Engineer: The target is a BAG domain protein from Strongyloidea: MNFKDNDKILIMGKVSSSLKDDPGFSALVAYEKANLVGLQKQHEQIESDLSAMELNFLDVQKSLEMVKRMEKRLANFTETSMKHLEALDGLSIIGELTSEAQAVRNREKRKSLIDGINTLLNGNDKHVRRLEEYKKKLLGEIIE

The starting minibinder is: MKKIIHKSSSSSGSGSSFSASDIERMIKFLIRFIFDSDEDPDDIIEFIERLIEFLERNGVDPSVVEVFERRARRLLRRR

Predicted structure:
Amino acid sequence: MNFKDNDKILIMGKVSSSLKDDPGFSALVAYEKANLVGLQKQHEQIESDLSAMELNFLDVQKSLEMVKRMEKRLANFTETSMKHLEALDGLSIIGELTSEAQAVRNREKRKSLIDGINTLLNGNDKHVRRLEEYKKKLLGEIIE
Amino acid sequence: MKKIIHKSSSSSGSGSSFSASDIERMIKFLIRFIFDSDEDPDDIIEFIERLIEFLERNGVDPSVVEVFERRARRLLRRR
Repeated sequence: MNFKDNDKILIMGKVSSSLKDDPGFSALVAYEKANLVGLQKQHEQIESDLSAMELNFLDVQKSLEMVKRMEKRLANFTETSMKHLEALDGLSIIGELTSEAQAVRNREKRKSLIDGINTLLNGNDKHVRRLEEYKKKLLGEIIE
Repeated sequence: MKKIIHKSSSSSGSGSSFSASDIERMIKFLIRFIFDSDEDPDDIIEFIERLIEFLERNGVDPSVVEVFERRARRLLRRR
């Protein structure tokens, strides 16, 4: 069973390929490349920076300045992630020419992207708690 | 009275209290900190020198310290 004459089998074969190139699916892939790859990278950089901070290689005052900057980064990460969730919810992924099979595929792709962002948000919440504990330790050292 | 350095055991070895990956993360973090700092350039230069001394005291490979210094000074010039 092979793809054959382009003219005769082409329409059916190219329709199959065109379903994978659906405008809704392409919009989701473009959104992912333009916005979400960078979000994942920011999350990883935050993890790396938190790990570096916890090595305690600077004095307390510089460490507290780093905590303040990281609090802002974590808040910005949450805000940006929530805006991406809203944008994905509002993205037009099903049109009049979208087949039911393609609509299911498009919804599954959008759900996958949303699930990925929520995973990053959950990780960011853990970073917030981790930073709060680190800050408490720094403040305890000042008092003691 | 305790310093922010949360360990007391970096006392031994050739700086074995920091793994190679810890040092790399620390250097990347420090370069980002310098880039985002709004402090006076002379204060930043003094800060860089203190960090170099800290890295050397903890046994960081001199070639790695030189890469850090080169990157940090380049970023400072571009500010």

Analyst: Every structure and outcome here is a prediction, and none comes from a measurement.

Engineer: What happens when the first step gives the binder Ile5Thr, Phe29Arg and Ser37Trp?

Analyst: Phe29, in the binder's helix 2, rests against the target's Asp49, Ala52, Met53, Phe57 and Met66. Loop residue Ser37 grazes target Arg69, and Ile5 in helix 1 has no lasting contact. The variant is predicted to bind worse and has no reliable placement. Putting a charge into a largely hydrophobic patch is a plausible cause, though the mutations aren't separated.

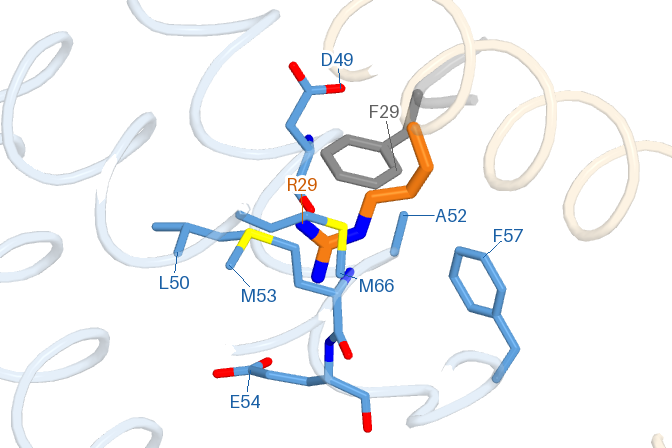
Phe29Arg is overlaid on the earlier pose, with the old side chain gray, the new one orange, and target residues including Met53, Phe57 and Met66 blue. Dashes in these pictures mark polar contacts in a single prediction; some don't hold up in repeat predictions, and the text doesn't count them.

Engineer: What about Arg32Gln on the starting design?

Analyst: Arg32 in helix 2 forms a salt bridge with target Asp49, while sitting near the target's similarly charged Arg73. The mutation is predicted to diminish binding. Glutamine's contacts are uncertain, but losing the bridge probably costs more than easing the repulsion gains.

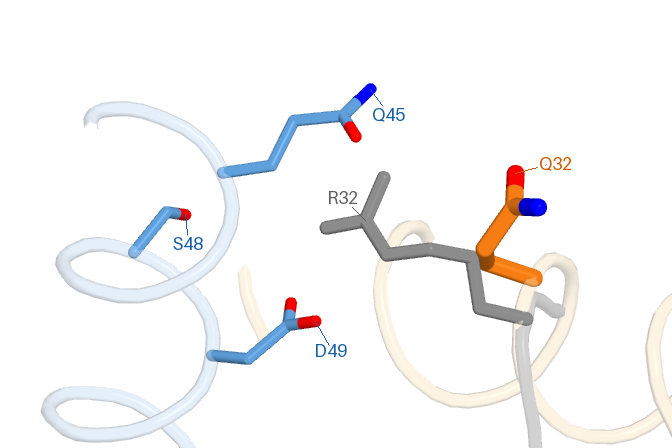
Arg32Gln is shown with target Gln45, Ser48 and Asp49.

Engineer: And Arg25Glu, Met26Gln and Phe33Tyr together?

Analyst: All lie in helix 2, where Arg25 meets target Ser48 and Ser51, Met26 meets target Phe57, and Phe33 meets target Met66. This combination is predicted to bind worse, with no dependable docking arrangement. More polar side chains may suit those hydrophobic partners poorly, but no single mutation can be blamed.

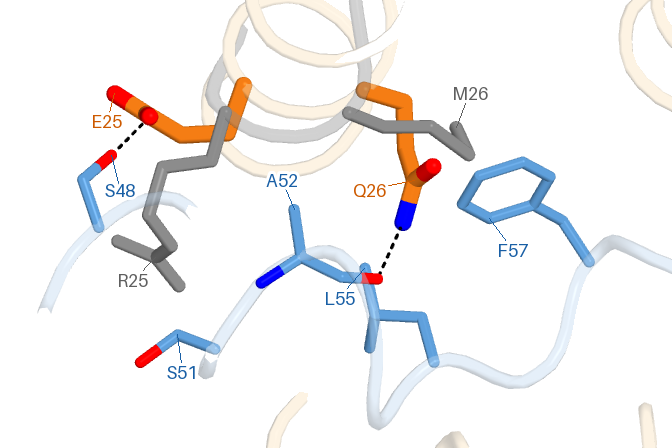
Met26Gln and Arg25Glu appear with target Ser48, Ser51, Ala52, Leu55 and Phe57.

Engineer: How does Phe33Arg do alone?

Analyst: It replaces the ring lying against target Met66 and is predicted to diminish binding. The new contacts can't be trusted, but a long, positive side chain may be unwelcome near the target's Lys62 and Arg69.

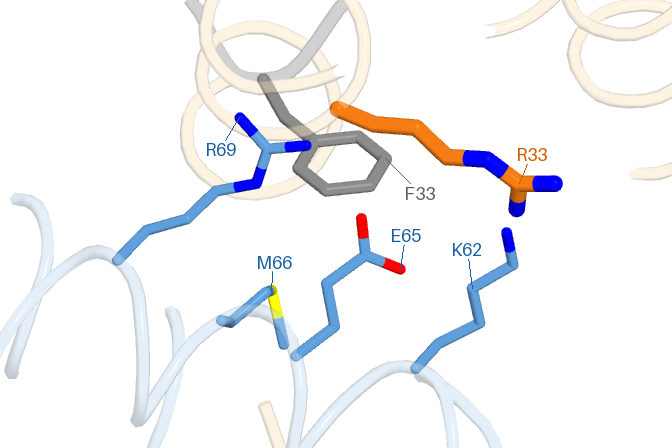
Phe33Arg is overlaid on the earlier pose beside target Lys62, Glu65, Met66 and Arg69.

Engineer: What does Leu30Arg do?

Analyst: Leu30, also in helix 2, touches target Phe57. With arginine there, the design is predicted to bind worse, and its position on the target is unclear. A charge probably fits poorly where leucine covers a nonpolar surface. The starting sequence remains the best design so far.

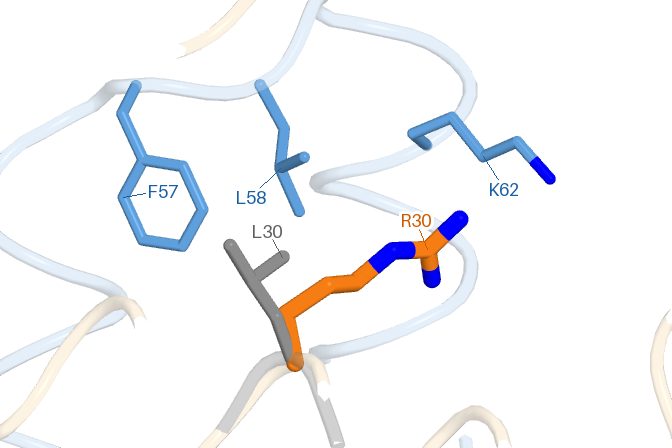
Leu30Arg is drawn with target Phe57, Leu58 and Lys62.

Engineer: How about Phe33His?

Analyst: This again replaces the phenylalanine against target Met66. It is predicted to boost binding and is carried forward. His33 keeps the Met66 contact, leans against target Arg73, and hydrogen bonds to both Arg73 and target Asp49. A compact ring that can donate and accept hydrogen bonds seems to suit this border between hydrophobic and charged surface.

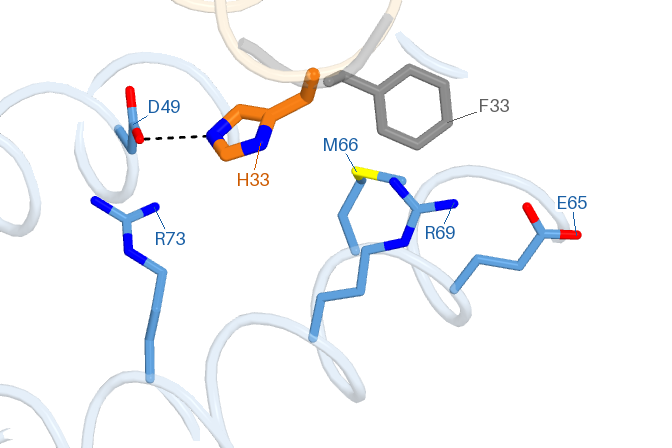
Phe33His is shown among target Asp49, Glu65, Met66, Arg69 and Arg73.

Engineer: With His33 in place, what comes of Arg25Lys?

Analyst: Arg25 now only brushes the target's Ser48, Ser51 and Ala52. The variant is predicted to bind about equally well, so the mutation isn't kept. Lysine touches target Ser51, and exchanging one flexible, positive side chain for another probably changes little.

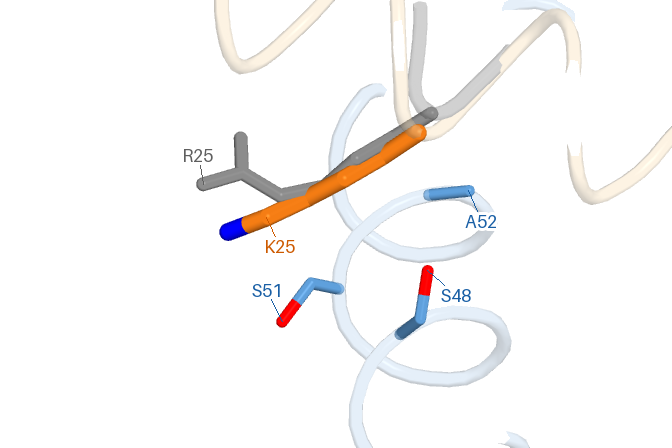
Arg25Lys appears beside target Ser48, Ser51 and Ala52.

Engineer: What about Lys3His, Ile34Glu and Phe54Trp in one step?

Analyst: Lys3 in helix 1 and Ile34 in helix 2 have no consistent target contact, while Phe54 in helix 3 lies against target Asn56 and Phe57. Together the mutations are predicted to diminish binding. No clear pose emerges, so contacts don't explain the result. Tryptophan might crowd the interface, or glutamate might unsettle the binder's fold.

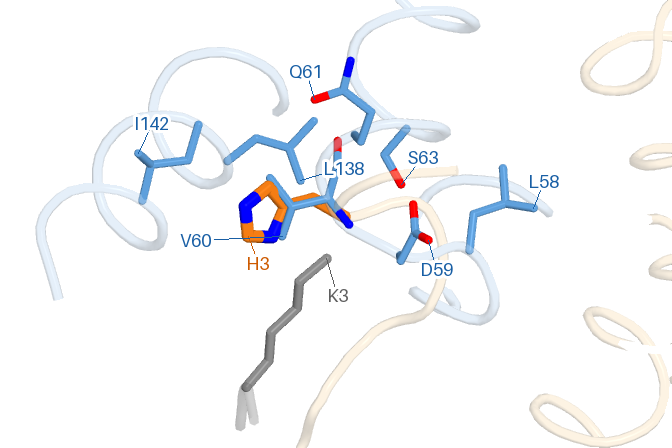
Lys3His is overlaid on the earlier pose, with target residues including Leu58, Asp59, Val60 and Gln61.

Engineer: And Arg25Leu?

Analyst: The arginine makes only glancing contact with target Ser48, Ser51 and Ala52. The leucine version is predicted to bind better and becomes the best design so far. Leu25 settles against those residues and target Leu55, although binder Phe54 loses contact with target Asn56. Leucine favors helices and probably fits this uncharged patch more snugly.

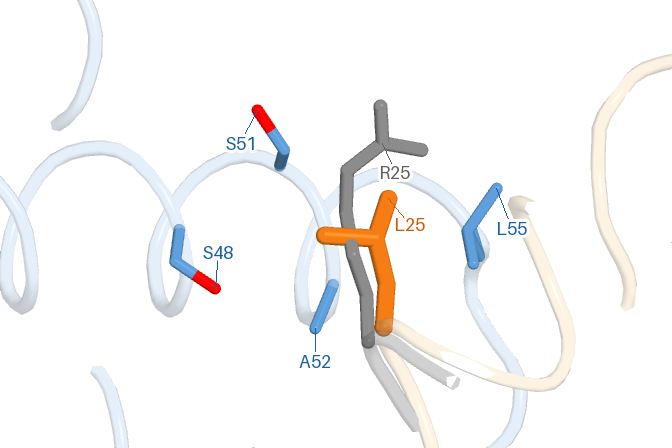
Arg25Leu is drawn with target Ser48, Ser51, Ala52 and Leu55.

Engineer: What happens with Phe29Lys?

Analyst: In this design Phe29 reaches the target's Asp49, Ala52, Met53, Phe57, Leu58 and Met66. Lysine is predicted to diminish binding greatly, leaving no trustworthy pose. This step isolates the position and suggests that a flexible, charged chain cannot replace a broad hydrophobic ring at the center of the interface.

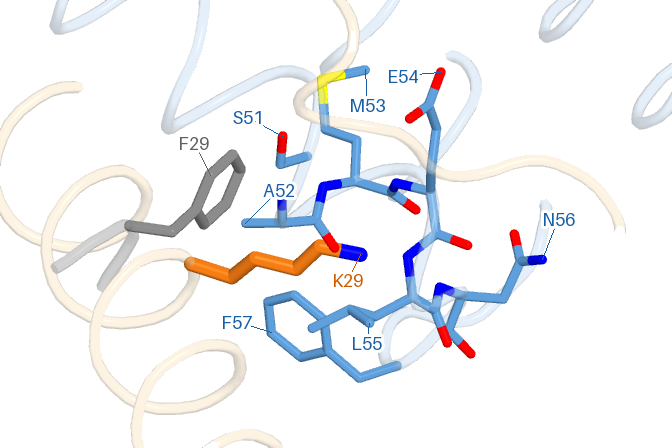
Phe29Lys is overlaid on the earlier pose, with target residues including Ala52, Met53, Leu55 and Phe57.

Engineer: How does Phe47Leu fare?

Analyst: Phe47 in helix 3 rests on target Leu58. The variant is predicted to bind far better, so Leu47 joins Leu25 and His33 in the best design so far. The leucine touches target Lys62. That exchange hardly explains so large a gain, though a smaller side chain may let the helix sit more comfortably.

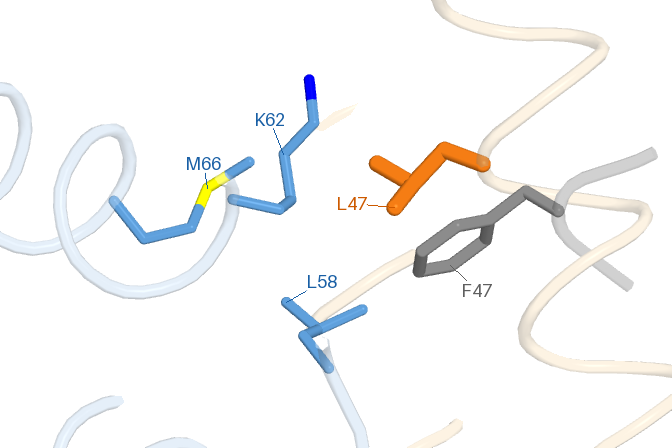
Phe47Leu is shown with target Leu58, Lys62 and Met66.

Engineer: What do Ile5Val, Leu25Phe and Ser37Arg do together?

Analyst: Ile5 has no stable target contact, Leu25 covers target Ser48, Ser51, Ala52 and Leu55, and Ser37 skims target Arg69. This design is predicted to bind far worse. The pose shifts, Val5 still has no steady partner, Phe25 misses Leu55, and Arg37 brings positive charge near Arg69.

Binder Phe29 gains contact with target Leu58, and binder Arg32 and His33 gain hydrogen bonds to target Ser48 and Asp49, respectively. However, Arg32 no longer nestles against Asp49, and Arg69 loses both its contact with His33 and its salt bridge to binder Glu39. Repulsion and added bulk could both contribute.

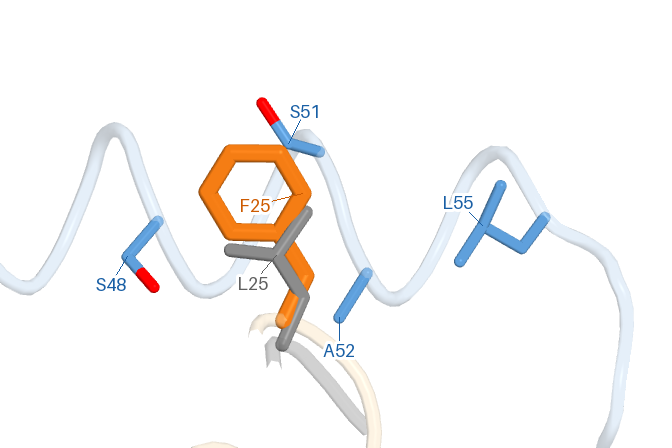
Leu25Phe appears with target Ser48, Ser51, Ala52 and Leu55.

Engineer: And Met26Tyr, Ser37Tyr and Asp38Glu?

Analyst: Met26 lies against target Leu55 and Phe57, while loop residues Ser37 and Asp38 just reach target Arg69. The set is predicted to diminish binding sharply, and its placement is unresolved. A rigid tyrosine may not fit where methionine can flex, but the loop mutations could also matter.

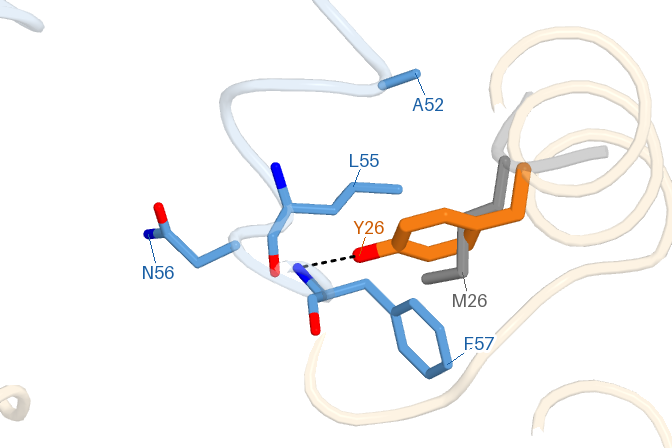
Met26Tyr is drawn beside target Ala52, Leu55, Asn56 and Phe57.

Engineer: What about Met26Pro by itself?

Analyst: It replaces the same methionine against target Leu55 and Phe57, and the design is predicted to bind far worse. The binder adopts a different pose, with Pro26 touching only Phe57. Proline is short and lacks a backbone amide hydrogen, so it probably both covers less surface and distorts helix 2.

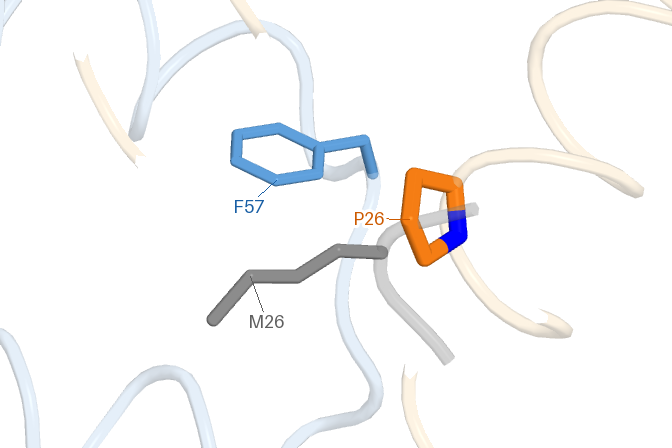
Met26Pro is shown near target Phe57, with the old binder overlaid on the new pose.

Engineer: How does Arg32Asn turn out?

Analyst: Arg32 lies along target Gln45 and Asp49 and forms a salt bridge with the latter, still near target Arg73. Asparagine is predicted to diminish binding greatly. It hydrogen bonds to Asp49 in a shifted pose, and binder Phe54 regains target Asn56. As with glutamine, a shorter, neutral amide seems a poor substitute for arginine's reach and charge.

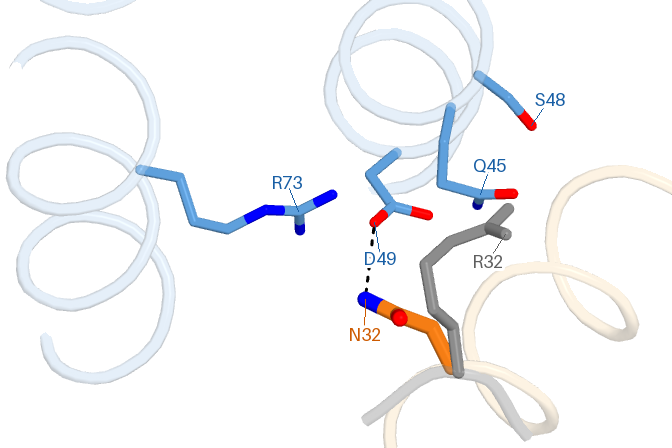
Arg32Asn appears among target Gln45, Ser48, Asp49 and Arg73.

Engineer: What happens with Glu39Asp, Asp40Ser and Arg50Gln?

Analyst: In the binder's loop, Glu39 forms salt bridges with target Lys62 and Arg69 but sits near target Glu65, and Asp40 has no regular partner. Arg50 in helix 3 forms a salt bridge with target Asp59. The combination is predicted to bind better and is kept.

The pose shifts, and Asp39 retains the Arg69 bridge while leaving Lys62 and Glu65. Gln50 touches target Leu58 and Asp59, hydrogen bonding to the latter's backbone and side chain. Binder Glu46 now pairs with Lys62, though it also nears the negative Asp59, and binder Leu25 loses target Leu55. The rearranged polar contacts may explain the gain, but no mutation can be credited alone.

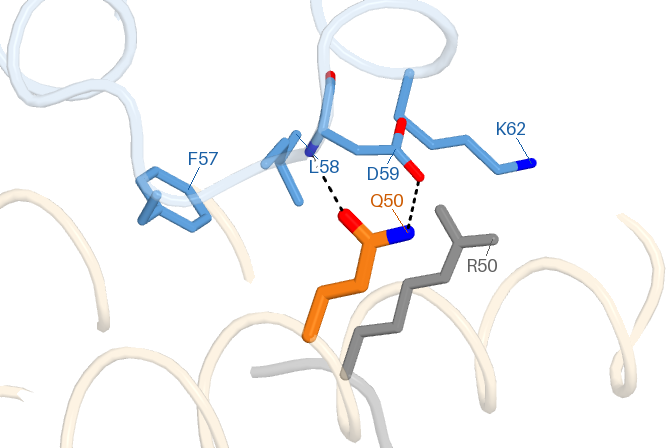
Arg50Gln is shown with target Phe57, Leu58, Asp59 and Lys62.

Engineer: Which design is best overall?

Analyst: The one carrying Arg25Leu, Phe33His, Glu39Asp, Asp40Ser, Phe47Leu and Arg50Gln. It is predicted to bind far better than the start, with a confidently modelled interface.

Its sequence is: MKKIIHKSSSSSGSGSSFSASDIELMIKFLIRHIFDSDDSPDDIIELIEQLIEFLERNGVDPSVVEVFERRARRLLRRR

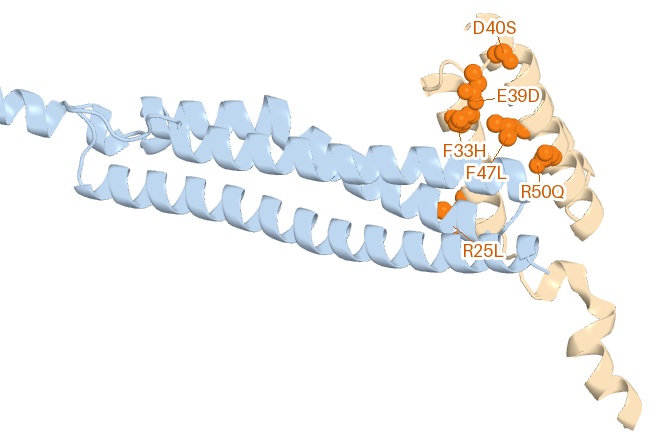
The final complex has the target in pale blue and the binder in pale orange, with side chains that differ from the start as orange spheres.

Engineer: So what does this target want from a binder?

Analyst: The predictions favor a hydrophobic center, with binder Phe29 against target Ala52, Met53, Phe57 and Met66. The binder's Met26, Leu51 and Phe54 also surround Phe57, and its Phe18 and Asp22 meet target Leu55. Leucine is favored over arginine at binder positions 25 and 30, and strongly over phenylalanine at 47, where it ends up against target Leu58, Lys62 and Met66.

Around that center, they favor matched polar side chains. Binder Arg32 supplies a long, positive partner for target Asp49. Position 33 suits histidine's compact ring, which finally rests against target Met66 and Arg69 without its earlier hydrogen bonds. Binder Asp39, Glu46 and Gln50 engage target Arg69, Lys62 and Asp59, respectively, though they are supported only as a group.

The predictions argue against positive charge at binder positions 29 and 30, arginine at 33, neutral amides at 32 and proline at 26. Aromatic rings at 25 or 26 and large side chains at 37 also merit caution, but those appear only alongside other mutations.